Residue replacements in a nanobody against a TNase-like protein

The target is a TNase-like domain-containing protein from Hyphomicrobiales, or possibly one domain of it: MRVRSLTLAGIAALLPLALLQGAKADSRETLLKMIAGPVAATVVRIVDGDTVVVVAQPWPDQSVHVAVRLRGIDTPELRSTCPSFKRAAKQAKLALAEAISPGDRVELRNIAGGKFYGRVVADLSRNDENLGDMLVDQGLAVRYDGGRRMRPPCPASS

The starting nanobody, numbered sequentially like the target, is: QVQLQESGGGLVQAGGSLRLSCAASGTTIGRYSNGWYRQAPGKQREWVAGIEISGITDYADFVKGRFTISRDNAKNTVFLQMNSLKPEDTAVYYCNRWVPGLGVSNSPWGKGTQVTVSS

Structure prediction before any mutation:
Amino acid sequence: MRVRSLTLAGIAALLPLALLQGAKADSRETLLKMIAGPVAATVVRIVDGDTVVVVAQPWPDQSVHVAVRLRGIDTPELRSTCPSFKRAAKQAKLALAEAISPGDRVELRNIAGGKFYGRVVADLSRNDENLGDMLVDQGLAVRYDGGRRMRPPCPASS
Amino acid sequence: QVQLQESGGGLVQAGGSLRLSCAASGTTIGRYSNGWYRQAPGKQREWVAGIEISGITDYADFVKGRFTISRDNAKNTVFLQMNSLKPEDTAVYYCNRWVPGLGVSNSPWGKGTQVTVSS
Repeated sequence: MRVRSLTLAGIAALLPLALLQGAKADSRETLLKMIAGPVAATVVRIVDGDTVVVVAQPWPDQSVHVAVRLRGIDTPELRSTCPSFKRAAKQAKLALAEAISPGDRVELRNIAGGKFYGRVVADLSRNDENLGDMLVDQGLAVRYDGGRRMRPPCPASS
Repeated sequence: QVQLQESGGGLVQAGGSLRLSCAASGTTIGRYSNGWYRQAPGKQREWVAGIEISGITDYADFVKGRFTISRDNAKNTVFLQMNSLKPEDTAVYYCNRWVPGLGVSNSPWGKGTQVTVSS
């Protein structure tokens, strides 16, 4: 009687622990995928027209260096060998540099993990201005949701 | 809101010329890079020429030397001068904002202007 009761109690305890671990794993995976924000951050440097390195402070006494990919946009590639594409990439980077500087306070929202550690995809704002929207409005970026896109060929040099 | 309207198309004989206009409203044309595009029946829309914010012009290989893109900020208009027209230039021509390397910056396409080149 005591051995069967201890065995049933042991099995029952293991079953609730397994269920709790499953629920915790699902909750942790959901939290790791997205953080709504806002998360305060300080600009470190502008990498290119769609990527900014920041030091984010998601909660007290924690600072995280992350590269922020601006959500929902694409800019021309700064490392392109095509002269016109490279000029357009430099213009997009300069427009960010006119809007934010190292040391500026910015906010991250809708924060998702990137393909690599230390990278996130997020909405990045300064003074309530979304920087991705700013670049699109200036004609320096396109809306982009992660699908495959056909890129135009490099124009012939004049 | 930025709106671009194409005009100046028509029927022309091979070897002839046309000048297309792209009039902007709701913005200043010189604030963006602008491009001309075309779509022939049964084909994909293709980039033809672009003018960068700085004024640098770029052309697709198939029109280089025959077409000239230009901008007149006072008229708030981008032009495409098309010379030495060929039957294969027959298409609907569109203008739009242009981001070099990426294409159109989220602007809807207008109706375009039909260019028909007869032999």

All structures and outcomes here are computed from models of the interface rather than measured.

With E52→D and I56→V in CDR2, the binder is predicted to fall far short of the starting design, which is the current lead. Originally, the binder's E52 forms a salt bridge with the target's R87, and I56 rests against the same arginine. The variant cannot be placed reliably on the target. Aspartate keeps the charge but may lack the reach, although valine is shorter too and could share the blame. Neither replacement is kept.

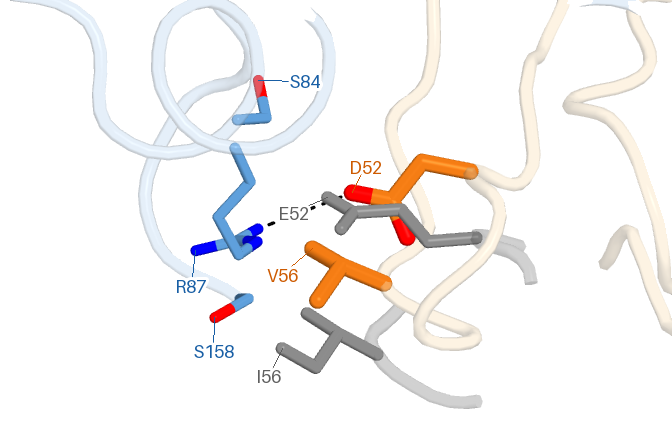
E52→D and I56→V near the target's S84, R87 and S158, with old side chains gray, new ones orange and target residues blue. These views use one predicted model apiece and draw its polar contacts as dashes; some don't hold up in repeat predictions, and the text doesn't count them.

The predicted binding verdict on V104→A in CDR3 is steady. Valine and alanine both merely graze the target's V142, so trimming the side chain probably costs little. Nearby, the binder's N106 gains a hydrogen bond to the backbone of target R143, while its S105 loses one to that of target A141. The current lead stands.

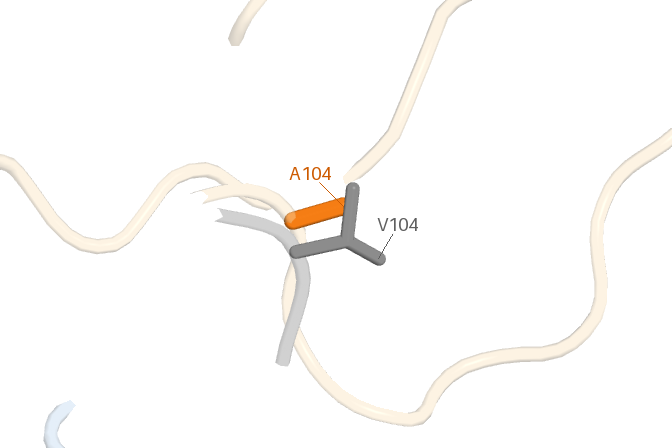
V104→A, with no target residue near enough to draw.

Consider V104→G with N106→S, both in CDR3: together they are predicted to help binding. Glycine still only brushes the target's V142. Where asparagine lay against target R143, serine hydrogen-bonds to the backbone of target A141, taking over from the binder's S105. The binder's R97 and G103 gain hydrogen bonds to the backbone of target V136 and M150, respectively, though its I56 loses contact with target R87. Smaller residues may let the loop settle more comfortably, but this variant cannot divide the credit. It becomes the current lead.

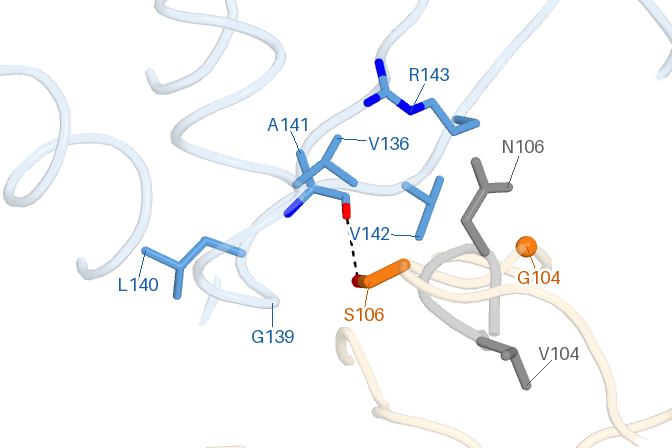
V104→G and N106→S beside the target's V136 and G139 through R143.

Checked computationally, Y59→R in CDR2 with V99→Q in CDR3 looks like a large downgrade. Tyrosine skims the target's P155, and arginine adds only glancing contact with target A156 and S158. Valine sits against a nonpolar patch formed by the target's P76, L140, A141 and V142. Glutamine keeps P76 and L140 and hydrogen-bonds to the L140 backbone, but loses A141 and V142. A polar amide plausibly suits this patch poorly, though the arginine may contribute. Both are dropped.

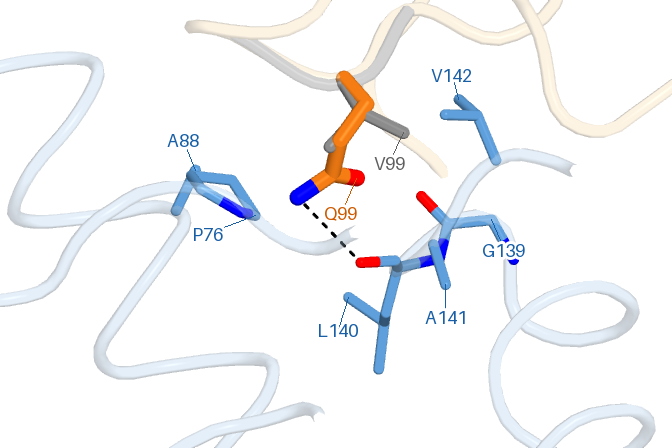
V99→Q among the target's P76, A88 and G139 through V142.

Compared with the current lead, V99→Y gives far looser predicted binding. Tyrosine lies against the target's G139 and V142, giving up valine's contacts with P76, L140 and A141. The binder's R97 also loses its hydrogen bonds to the backbone of target V136 and D137, and the return of its I56 to target R87 does not compensate. The ring seems too bulky for a site that valine fits compactly, and V99 stays.

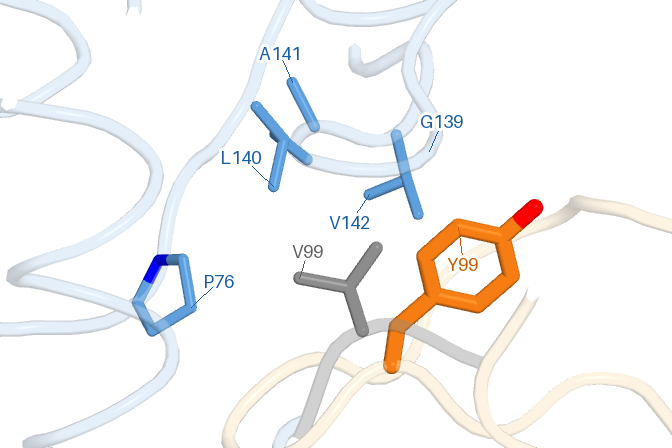
V99→Y beside the target's P76 and G139 through V142.

With P100→I in CDR3, the binder is predicted to underperform the current lead by a wide margin. Proline nestles against S84, F85 and A88 on a target helix, whereas the isoleucine variant has no dependable docked position. Both residues are nonpolar, so the likely loss is proline's ring, which restrains the backbone and offers a compact surface. P100 is retained.

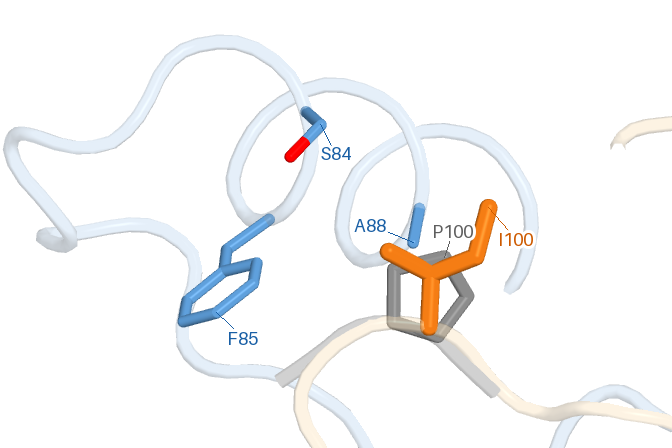
P100→I facing the target's S84, F85 and A88.

For S33→N in CDR1, the verdict is improved predicted binding. Serine has no consistent contact with the target, while the longer asparagine just reaches target Q91. Their amides are chemically compatible, but so faint a touch only partly explains the gain, especially as the binder's R97 loses its hydrogen bond to the backbone of target V136. N33 joins the current lead.

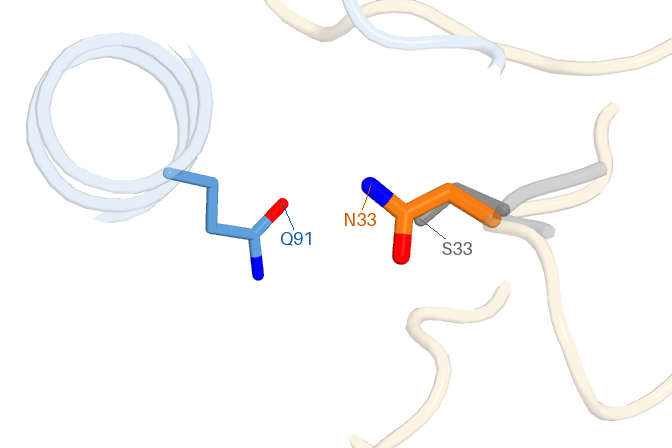
S33→N near the target's Q91.

Take S106→N, which restores the starting residue and is predicted to hurt binding. In the current lead, serine rests against the target's V136. Asparagine keeps that contact, adds target V142 and hydrogen-bonds to the backbone of V136 and A141, while the binder's framework Q44 loses contact with target M150. The richer local contacts do not explain the decline; perhaps the larger side chain shifts how the binder sits. Serine stays, and this result suggests it contributed to the earlier paired gain.

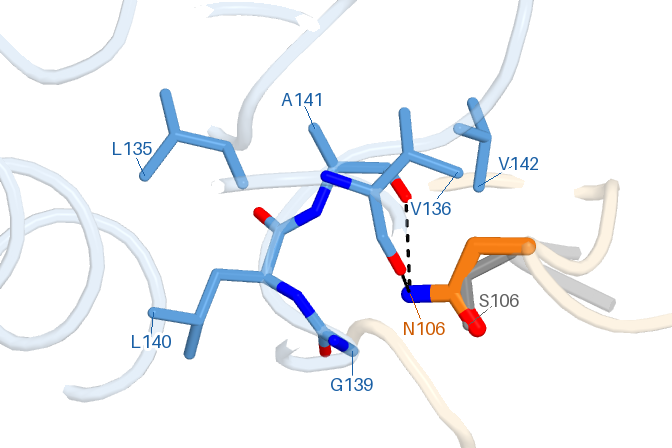
S106→N beside the target's L135, V136 and G139 through V142.

In the model, P100→L looks like a severe downgrade. Proline's fit against the target's S84, F85 and A88 again gives way to a complex with no trustworthy arrangement. Leucine branches differently from isoleucine yet fares similarly, which strengthens the inference that proline's shape and rigidity matter. The current lead is unchanged.

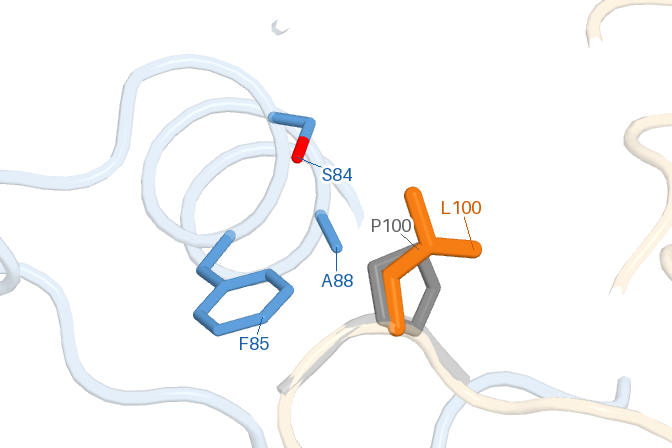
P100→L facing the target's S84, F85 and A88.

S106→R, set against the current lead, produces much weaker predicted binding. Arginine trades serine's contact with target V136 for one with V142, and the binder's Q44 again parts from target M150. Together with the asparagine result, this suggests that the position favors a small residue. A positive charge near the target's R143 could be a further penalty. The replacement is discarded.

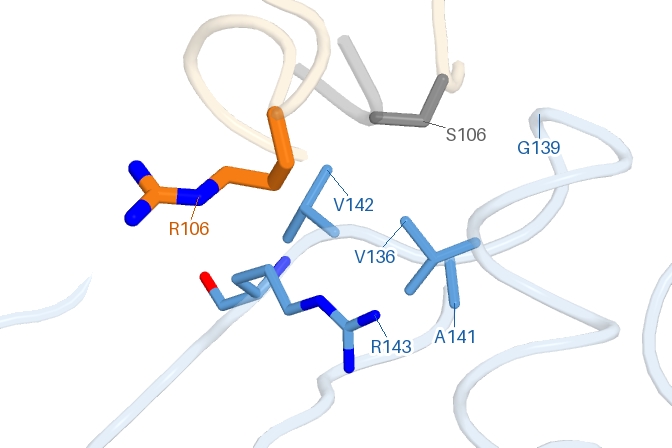
S106→R near the target's V136, G139, A141, V142 and R143.

With V99→P and G104→V in place, the binder is expected to trail the current lead badly. V99 had covered the target's P76, L140, A141 and V142, and G104 had grazed V142, but the variant finds no convincing placement. The starting design accommodated V104, so proline, which may distort the loop, is the likelier culprit, though it is not tested alone. Neither is carried forward.

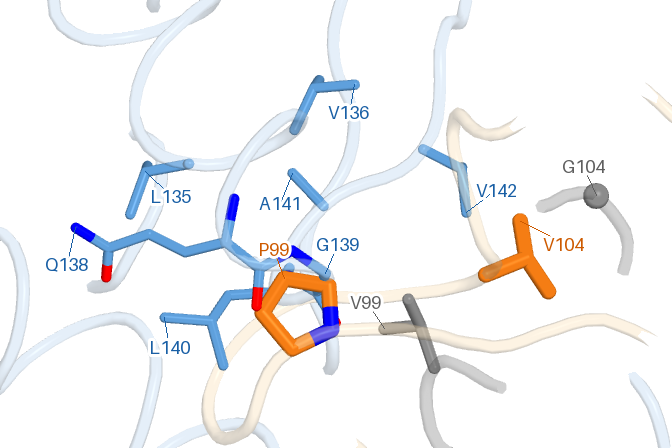
V99→P and G104→V, overlaid on the earlier design's pose near the target's L135, V136 and Q138 through V142.

The computed binding verdict on E52→G is sharply worse. Glycine removes the side chain that pairs with the target's R87, and the model can no longer position the binder with confidence. This single replacement points to the salt bridge as an anchor, consistent with the idea that aspartate was too short. E52 remains.

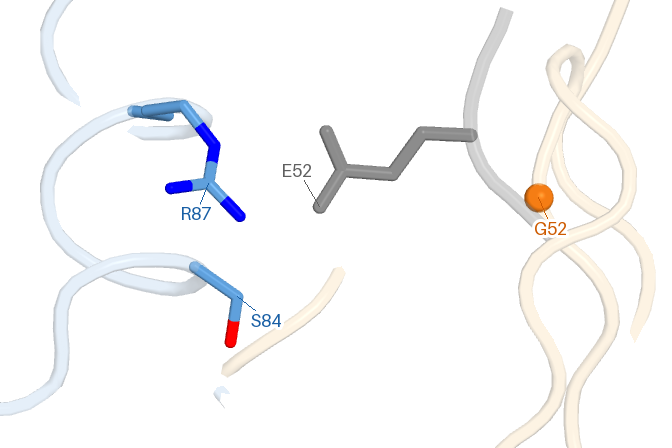
E52→G near the target's S84 and R87.

Consider G101→S with L102→D in CDR3, a pair predicted to hurt binding greatly. Glycine lightly touches the target's F85, R151 and P152, whereas serine presses against F85 and hydrogen-bonds to R151. Leucine spans the target's D74, T75, P76 and V142, but aspartate keeps only V142, and the binder's S106 loses target V136. Replacing a nonpolar surface with a negative charge near D74 is a plausible cause, although losing glycine's flexibility may also matter. Both are rejected.

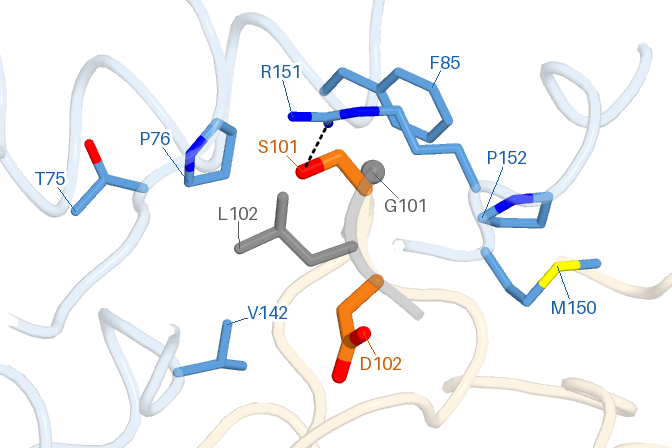
G101→S and L102→D among the target's T75, P76, F85, V142 and M150 through P152.

Checked in silico, L102→F looks like a wash. Phenylalanine preserves leucine's contacts with the target's D74, T75, P76 and V142, and adds R151. The binder's S106 moves from target V136 to V142 and R143, hydrogen-bonding to the latter's backbone, while its Q44 loses target M150. The site appears to accept a larger nonpolar group without rewarding it, so the current lead keeps leucine.

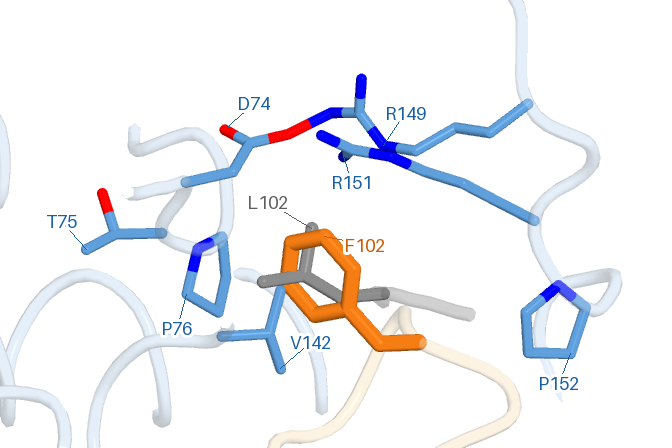
L102→F among the target's D74, T75, P76, V142, R149, R151 and P152.

Relative to the current lead, N34→I in CDR1 yields tighter predicted binding. Neither residue makes lasting contact with the target, so the effect is presumably indirect. This position typically points into the nanobody's core, where isoleucine could steady the neighboring loops. The binder's R97 regains its hydrogen bond to the backbone of target V136 and settles against target G139, though its Q44 loses target M150. The variant becomes the current lead.

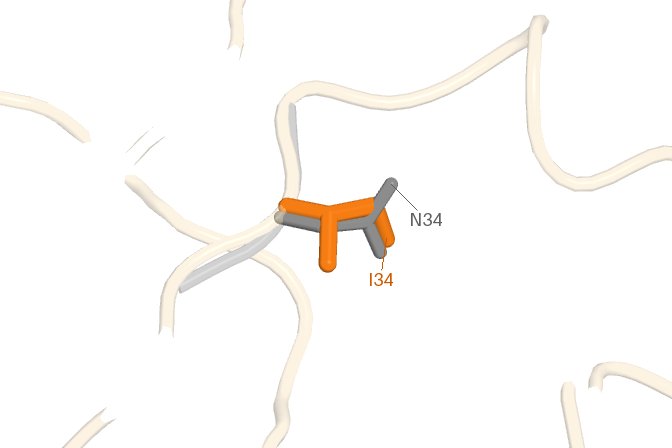
N34→I, with no target residue near enough to draw.

With S107→G in CDR3, the binder is predicted to roughly match the current lead. Neither serine nor glycine consistently reaches the target. The binder's R97 loses its hydrogen bond to the backbone of target V136, suggesting that this bond alone is not decisive. S107 is kept.

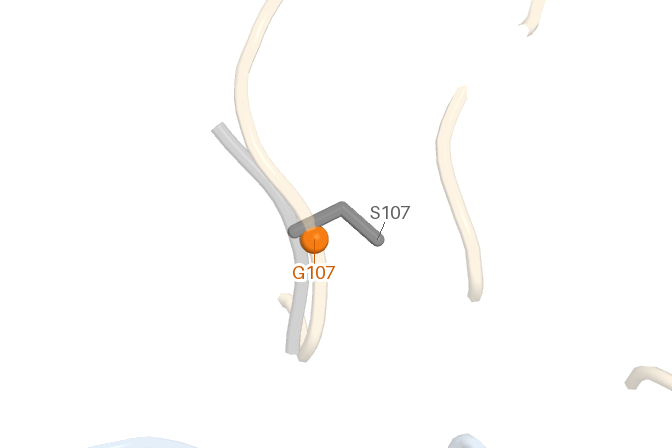
S107→G, with no target residue near enough to draw.

The best design overall carries S33→N, N34→I, V104→G and N106→S. It has a confidently modelled interface and is predicted to bind far better than the starting design. Its sequence is: QVQLQESGGGLVQAGGSLRLSCAASGTTIGRYNIGWYRQAPGKQREWVAGIEISGITDYADFVKGRFTISRDNAKNTVFLQMNSLKPEDTAVYYCNRWVPGLGGSSSPWGKGTQVTVSS

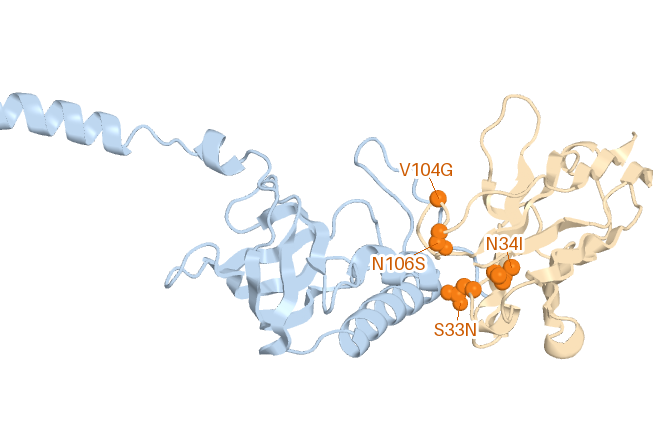
The final complex, with the target pale blue, the binder pale orange and side chains that differ from the start as orange spheres.

The predictions favor a binder that keeps a glutamate at 52 to pair with the target's R87, and a closely fitting nonpolar CDR3. That means compact V99 against target P76 and L140 through V142, rigid P100 against the target helix at S84, F85 and A88, and leucine or phenylalanine at 102 over target D74 through P76 and V142.

Around these anchors, the models prefer a small serine at binder position 106, a nonpolar isoleucine at 34 and an asparagine at 33, which hydrogen-bonds to target Q91 in the final design. The binder's R97 bonds to the backbone of target V136 and D137, its Y32 meets target Q138, and its W47, D58 and K64 hold the target's P155 through S157, though none of these binder residues is varied. Binder positions 104 and 107 tolerate smaller residues. The predictions argue against removing the acid at 52, replacing P100, enlarging 99 or 106 and, less certainly, putting polar or charged groups at 99 or 102, even when a replacement brings a new hydrogen bond.